# Designing a minibinder against a CheY-like protein

A tyrosine beside a run of aspartates marks the binding site on this CheY-like chemotaxis protein from Sphingomonadaceae. All structures and binding effects here are computed predictions, not laboratory measurements.

Target: MLVEHVLNDRLSDIAEKEPNPEASPNPVQEKIVDKDEARVDILLVEDDDADAYIILEALKNIPKVKSVVRAIDGVEALEIVDARNFVPHLALVDLSMPRKNGFALLAELKARIQVDFPSVVLTSSHAEMDVFRAGKNGAWKYITKKDKIHMMTQSLRRIVKKI

Starting minibinder, 92 residues: GRHRYARLLARAFRRDPRRARAFLVEAGEEVARRGRRGEVSPEAGRFARRLLRFARRVRERLPDPEIARNAYLWFIATFAREVEEVLLLYAQ

Predicted starting complex, target first:
């Protein structure tokens, strides 16, 4: 009769399977936030949700980070900046976005007088031309995306420390 | 409460992430197919494709099963409304 019966049957079968005694629920890892230290607001521009997850988890390990707002592409990033409701201290920009790529976004940010924050480029590539182009379009620093959260934390901590 | 099936899916990921993933991908594939045929809203179809891309990227980037499970839990919590809609549409 109801759609809900189908979903309950399929999902409840999976949810009830427990191969071993239950471990404690995976606790929500509360980010340890020193209120006096947490002061950096970050704009993350990253279209890939898995890469975004890695970066967001890494940023949770950095006490100075207060908040992160994510844009999925350059268009959304500019909408956020132009609305002036969120004013970041730092932008993290992925170069390989499919729409309004990261180079174009960097140029658009540089052109806006209200933009008073540096941009750090994230890339999965070590191509020297990409580094050169990022610098020409106003990027402050360039870092490689890491597969492991703790490695990404190390890279981002060094950046955030200077803000 | 709100997003009942997204929460049930999250519980399924905690218990048996392989079967939970298989179910989520099945639901995403069906809603994406219906989106290409105009049988669901364009927004639902686009989200189903986003969901499938996420599943592929997690397999590529996050080989550690515990980290992969946590990435799915994050995705479900972050997009709870959209996940709920995909699940409801799949069951129709």
């Amino acid at each position: 009769m109801l759609v809900e019966h189908v979903l309950n049957d399929r999902l409840s079968d999976i949810a009830e399977k427990e191969p071993n005694p239950e471990a404690s629920p995976n606790p929500v890892q509360e980010k340890i936030v020193d209120k006096d230290e947490a002061r950096v607001d970050i704009l993350l521009v990253e279209d890939d949700d898995a890469d975004a997850y890695i970066i967001l988890e890494a940023l949770k390990n950095i006490p100075k980070v207060k908040s992160v707002v994510r844009a999925i592409d350059g268009v959304e990033a500019l909408e956020i900046v132009d609305a002036r409701n969120f004013v970041p201290h730092l932008a993290l920009v992925d170069l390989s976005m499919p729409r309004k790529n990261g180079f174009a976004l960097l140029a658009e940010l540089k052109a806006r007088i209200q933009v008073d924050f540096p941009s750090v480029v994230l890339t999965s590539s070590h191509a020297e031309m990409d580094v050169f182009r990022a610098g020409k379009n106003g990027a402050w620093k360039y870092i490689t995306k890491k597969d492991k959260i703790h490695m990404m934390t190390q890279s981002l901590r060094r950046i955030v420390k200077k803000i | 409460g709100r997003h009942r099936y997204a929460r049930l899916l999250a519980r399924a990921f905690r218990r048996d992430p392989r079967r939970a993933r298989a179910f989520l991908v099945e639901a995403g594939e069906e809603v994406a197919r219906r989106g290409r045929r105009g049988e669901v809203s364009p927004e639902a179809g686009r989200f189903a494709r986003r969901l499938l891309r996420f599943a592929r990227r997690v397999r590529e980037r996050l080989p550690d099963p515990e980290i992969a499970r946590n990435a799915y839990l994050w995705f479900i919590a972050t997009f709870a409304r959209e996940v709920e809609e995909v699940l409801l549409l799949y069951a129709q």

The binder's third and fourth helices cover that tyrosine, target Tyr53, and the nearby Asp48, Asp49 and Asp51. Its first, second and fifth helices meet the target's N-terminal helix, which presents Leu7, Arg10, Leu11 and Ile14. Every mutation is in the binder, and each design is built on and compared with the best design so far.

## The first helix and the surroundings of target Tyr53

Design 1 has histidine in place of Tyr5, which lies against target Glu4 and Leu7, and alanine in place of Pro17, which has no lasting target contact. The pair is predicted to strengthen binding. His5 keeps the same partners with a smaller ring, binder Phe23 gains target Leu7, and binder Arg19 comes close to the like-charged target Lys17. Alanine may steady the second helix, but the mutations' effects cannot be separated. Both carry forward.

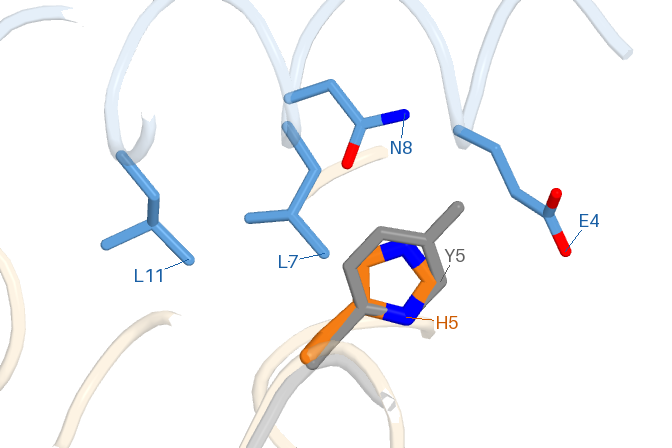
Histidine in place of Tyr5 near target Glu4 and Leu7, with the old side chain gray, the new one orange and target residues blue. In every panel, a dashed line is a polar contact in that particular model; the discussion ignores those that don't recur across predictions.

Design 2 puts leucine in place of His5, beside target Glu4 and Leu7, and isoleucine in place of Asn70, which grazes target Tyr53 from the fourth helix. My prediction is that binding weakens greatly. No reliable bound structure emerges, so contacts cannot explain the loss. Neither mutation is kept.

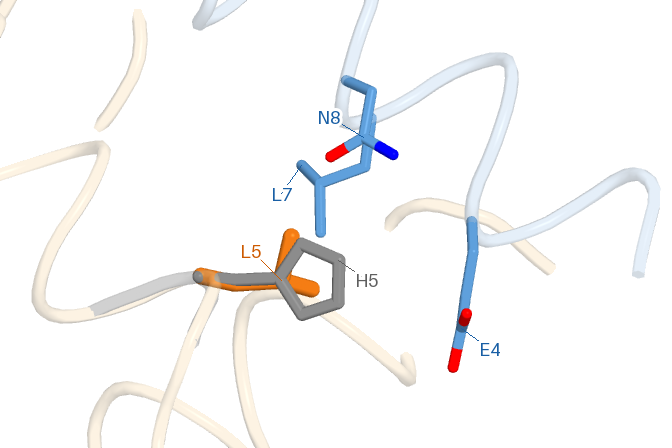
Leucine in place of His5, laid onto the earlier design's pose near target Glu4, Leu7 and Asn8.

Design 3 has valine in place of His5, again facing target Glu4 and Leu7, and tyrosine in place of Phe75, which rests on target Asp49. Predicted binding outlook: likely neutral. Val5 retains both neighbors, while Tyr75 keeps its packing and adds a hydrogen bond to target Asp49. That bond may only repay the cost of displacing water. His5 and Phe75 stay.

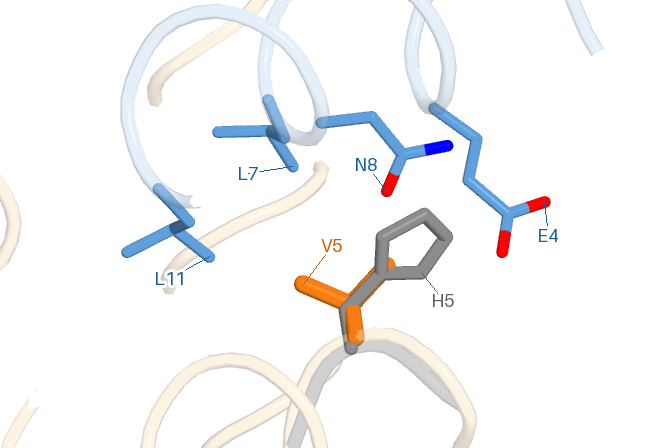
Valine in place of His5, near target Glu4 and Leu7.

Design 4 brings tryptophan in place of Asn70, at the edge of target Tyr53, and arginine in place of Phe79, a loop residue that brushes target Asp49 and Arg70. The pair greatly weakens predicted binding and is dropped. The binder's placement is uncertain, so crowding by tryptophan and repulsion from target Arg70 are only possibilities.

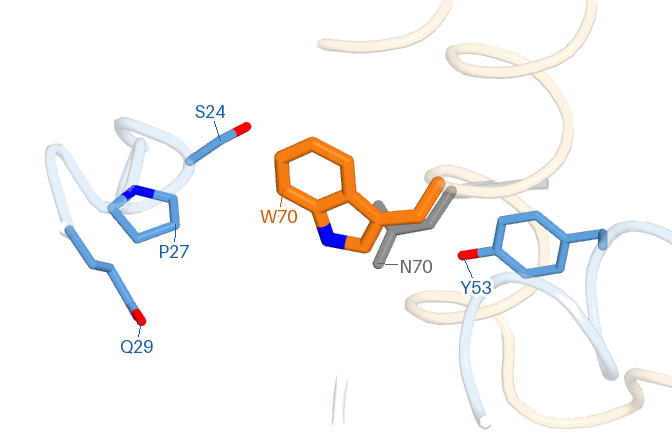
Tryptophan in place of Asn70, near target Pro27, Gln29 and Tyr53.

## Around target Arg10 and Ile14

Design 5 has phenylalanine in place of Leu9, which touches target Leu11, and valine in place of Glu26, which forms a salt bridge with target Arg10. I expect binding to stay about the same. The binder shifts: Phe9 meets target Leu7, the salt bridge disappears, and binder Ala12 and Ala91 leave target Ala15 and Val3. New packing may offset the losses. Neither mutation is adopted.

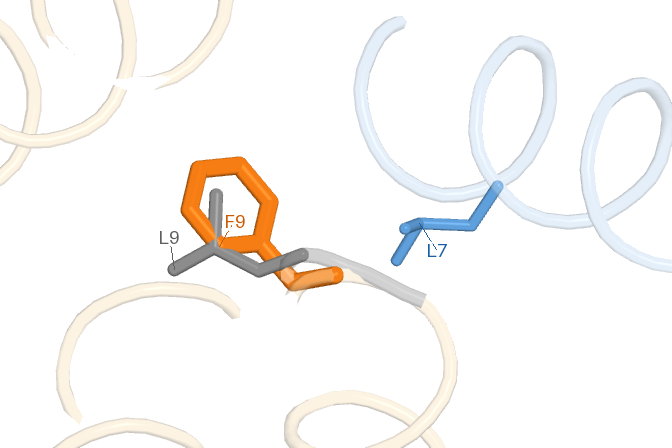
Phenylalanine in place of Leu9 near target Leu7, with the old binder laid onto the new pose.

Design 6 puts histidine in place of Arg50, which pairs with target Asp49 close to target Arg70, and glutamine in place of Tyr90, which hydrogen-bonds to target Arg10. Computed binding outlook: likely strongly negative. His50 packs and hydrogen-bonds with target Asp49 but forms no salt bridge, and Gln90 hardly reaches target Leu7 or Arg10. Lost charge, lost reach or both could be responsible. The pair is discarded.

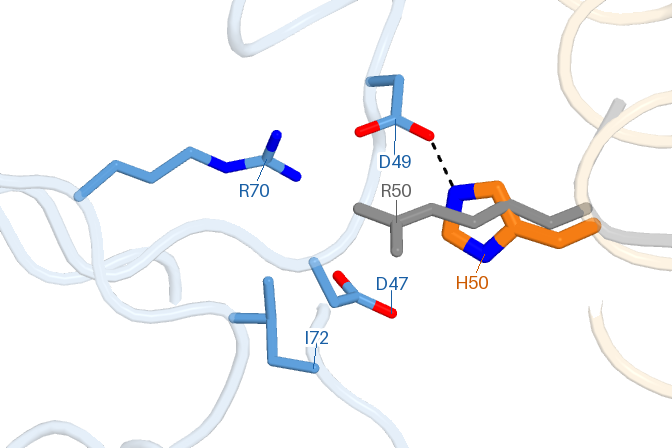
Histidine in place of Arg50, near target Asp49 and Arg70.

Design 7 has serine in place of Asp16, a loop residue salt-bridged to target Lys17, and glycine in place of Arg19, which pairs with target Asp13, rests on target Ile14 and sits near target Lys17. The mutations strengthen modelled binding. Ser16 lies against target Glu18, while Gly19 only skims target Ile14 and Glu18. Relief of like-charge repulsion may outweigh the lost salt bridges, though the contacts do not settle this. This becomes the best design so far.

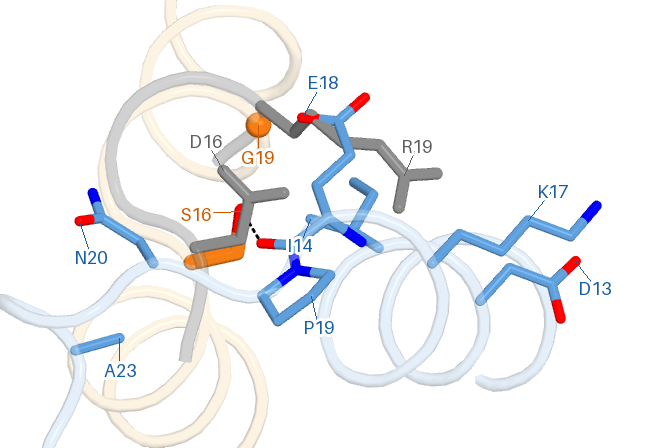
Glycine in place of Arg19 and serine in place of Asp16, near target Asp13, Ile14, Lys17 and Glu18.

## The target's leucines and acidic patch

Design 8 has leucine in place of Phe23, which covers target Leu7, Arg10, Leu11 and Ile14, and phenylalanine in place of Arg61. That third-helix arginine bridges target Asp51 and Asp147, touches target Ile54 and hydrogen-bonds to the backbone of target Lys146. My expectation is weaker binding. Leu23 loses target Arg10, and Phe61 merely rests on target Asp147. A ring cannot replace the arginine's polar bonds, which plausibly explains the decline. Neither is kept.

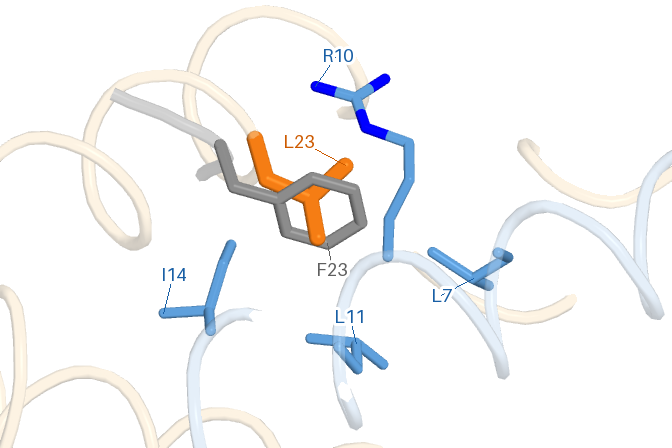
Leucine in place of Phe23, near target Leu7, Arg10, Leu11 and Ile14.

Design 9 puts valine in place of Leu8, which meets target Asn8 and Leu11, and isoleucine in place of Glu66, which has no stable target partner. Predicted binding outlook: likely negative. Val8 reaches only target Leu11. Valine's shorter reach may matter, as may adding beta-branched residues to helices. Both are dropped.

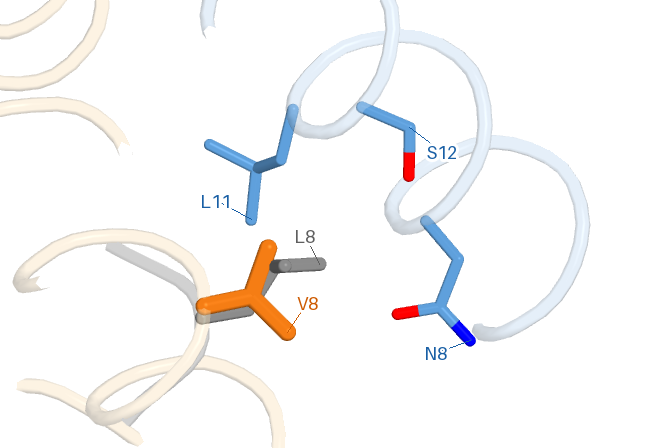
Valine in place of Leu8, near target Asn8, Leu11 and Ser12.

Design 10 has alanine in place of Leu9, against target Leu11, and aspartate in place of Phe75, against target Asp49. Together they sharply weaken predicted binding and are set aside. There is no dependable model of the complex, but alanine would remove hydrophobic bulk and aspartate would bring negative charge to an acidic surface.

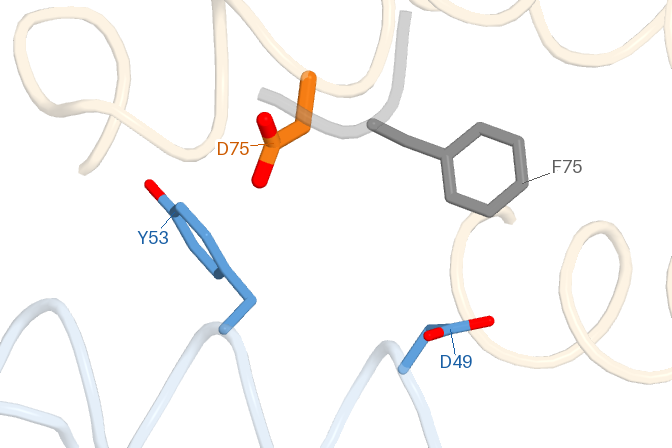
Aspartate in place of Phe75, laid onto the earlier design's pose near target Asp49 and Tyr53.

Design 11 alters the fourth helix with aspartate in place of Pro65, which makes no consistent target contact, and valine in place of Ala71, which sits on target Tyr53. I predict much weaker binding. The binder cannot be placed with confidence; perhaps the space against the tyrosine admits little more than a methyl group. Pro65 and Ala71 stay.

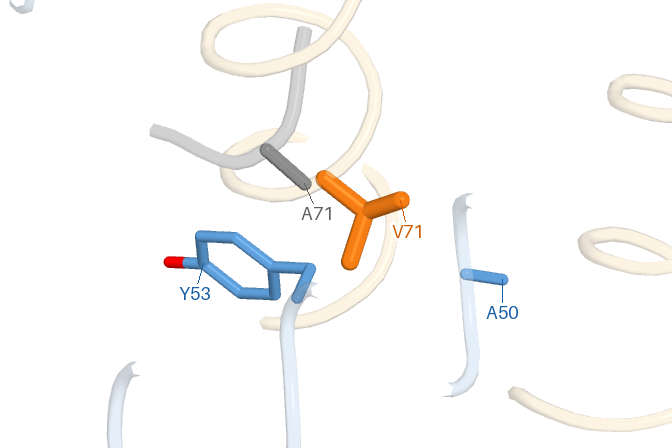
Valine in place of Ala71, near target Ala50 and Tyr53.

Design 12 has asparagine in place of Arg61, the partner of target Asp51 and Asp147, and leucine in place of Ala71, on target Tyr53. Modelled binding outlook: likely strongly negative. Again the bound arrangement is unresolved. Asparagine lacks arginine's charge and length, and leucine could crowd the tyrosine, echoing designs 8 and 11. Neither carries forward.

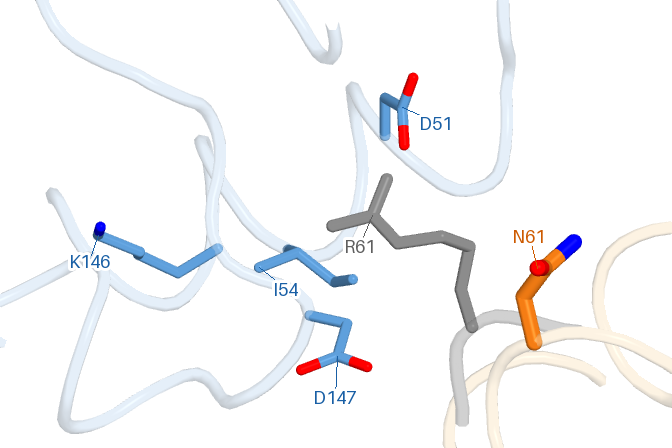
Asparagine in place of Arg61, near target Asp51, Ile54, Lys146 and Asp147.

## The rim of the interface

Design 13 puts lysine in place of Arg15, which touches target Ala15 and shares a backbone hydrogen bond with target Asn20, and leucine in place of Arg53, which pairs with target Asp48. The mutations are predicted to weaken binding. Lys15 preserves the old contacts, whereas Leu53 no longer engages the target, so the lost salt bridge is the likelier cause. Both arginines stay.

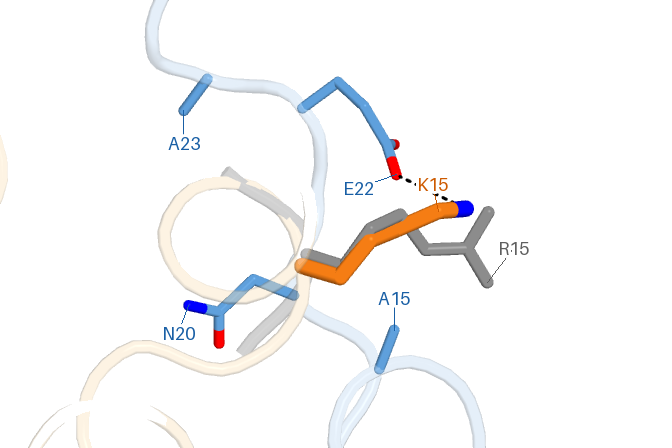
Lysine in place of Arg15, near target Ala15 and Asn20.

Design 14 has alanine in place of Arg14, which brushes target Glu22 and Ala23, and methionine in place of Gln92, at the chain's end without a regular target partner. I expect essentially unchanged binding. Ala14 holds no contact and Met92 just grazes target Val3, suggesting that both positions are peripheral. The best design so far stands.

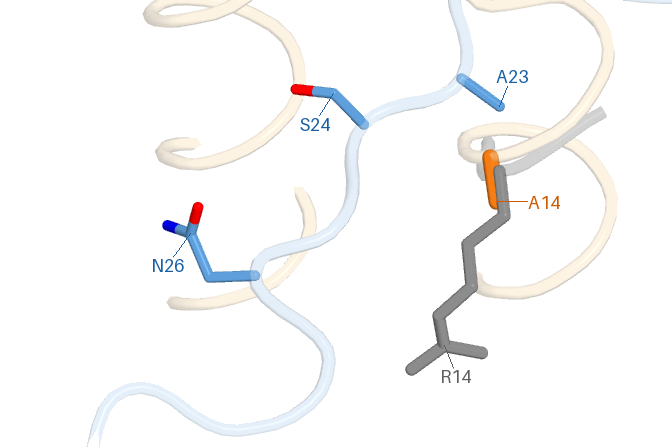
Alanine in place of Arg14, near target Ala23, Ser24 and Asn26.

## The binder's second and third helices

Design 15 brings isoleucine in place of Gly19, which skims target Ile14 and Glu18, and asparagine in place of Phe54, which covers target Asp49 and Ala50. Computed binding outlook: likely strongly negative. Ile19 settles against target Ile14, but Asn54 misses target Ala50 and binder Phe79 leaves target Asp49. Losing the ring's broad surface may be costly, though isoleucine could also strain the start of the second helix. Both are dropped.

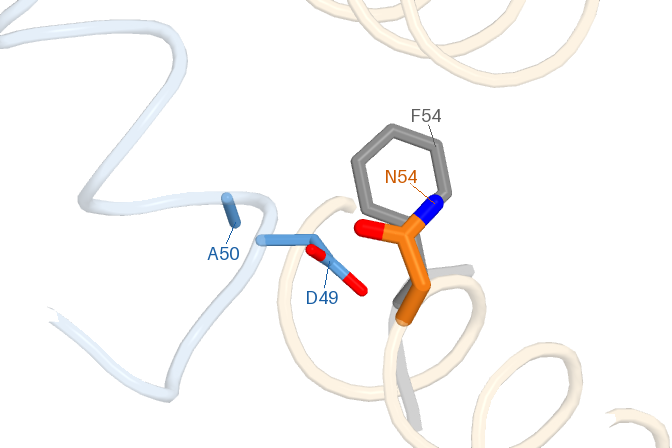
Asparagine in place of Phe54, near target Asp49 and Ala50.

Design 16 has tyrosine in place of Phe23, over target Leu7, Arg10, Leu11 and Ile14, and valine in place of Arg57, which bridges target Asp48 and Asp51. The pair weakens modelled binding. Tyr23 loses target Ile14, Val57 touches only target Ala50, and binder Arg61 loses its hydrogen bond to target Lys146. New packing elsewhere, on target Ala15 and Ile149, apparently cannot compensate. Neither mutation is kept.

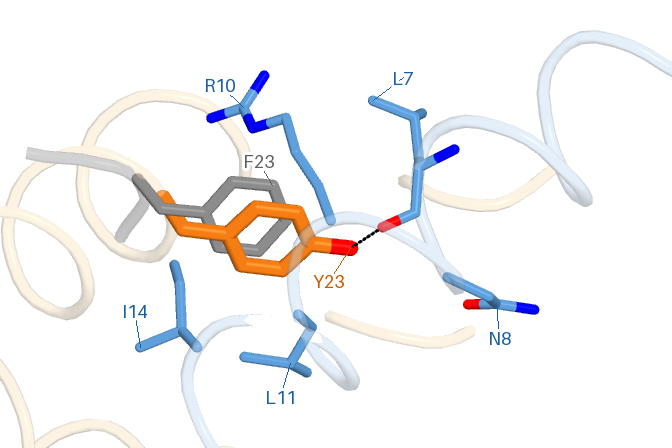
Tyrosine in place of Phe23, near target Leu7, Arg10, Leu11 and Ile14.

Design 17 puts leucine in place of Phe23, over that same stretch of target helix, and glutamate in place of Arg59, which has no persistent target contact. My prediction is stronger binding, and both mutations are kept. Leu23 nestles against target Leu11 and Ile14, a reasonable match of aliphatic side chains. Glu59 stays off the interface but might ease repulsion within the arginine-rich third helix. Neither can be credited alone, although the result points to Phe61 as the liability in design 8.

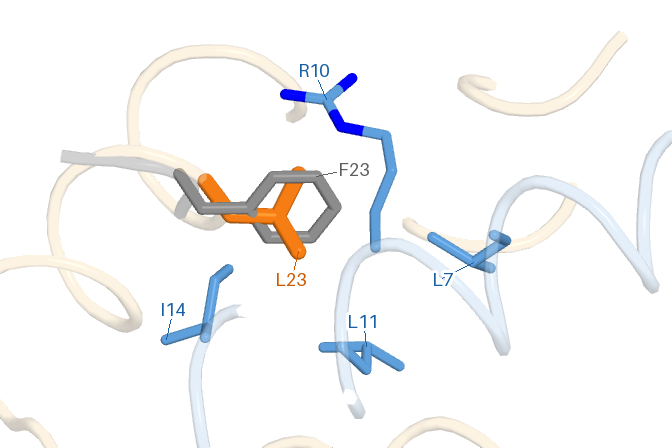
Leucine in place of Phe23, beside target Leu7, Arg10, Leu11 and Ile14.

## The whole interface

Design 17 is the best overall, with a confidently modelled interface and far better predicted binding than the start. It carries His5, Ser16, Ala17, Gly19, Leu23 and Glu59.

Final minibinder: GRHRHARLLARAFRRSARGARALLVEAGEEVARRGRRGEVSPEAGRFARRLLRFARRVEERLPDPEIARNAYLWFIATFAREVEEVLLLYAQ

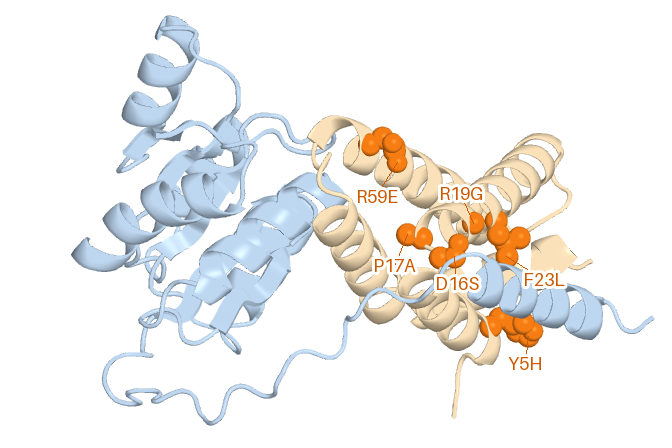
The final complex, with the target pale blue, the binder pale orange and side chains that differ from the start as orange spheres.

The predictions favor long, positive side chains over the target's acidic patch: binder Arg50, Arg53, Arg57 and Arg61 meet target Asp48, Asp49, Asp51 and Asp147. Beside them, they favor keeping aromatic rings at binder positions 54, 74 and 75, with Leu62 and a small Ala71 against target Tyr53.

Along the target's N-terminal helix, the favored binder offers leucines at 8, 9 and 23, histidine or valine at 5, small residues at 16 and 19, and Tyr90 reaching target Arg10. Because mutations come in pairs, each preference is an inference. The predictions argue against removing the arginines that face the aspartates, enlarging binder Ala71, shortening binder Leu8, or replacing binder Phe54 or Phe75 with small polar or acidic residues.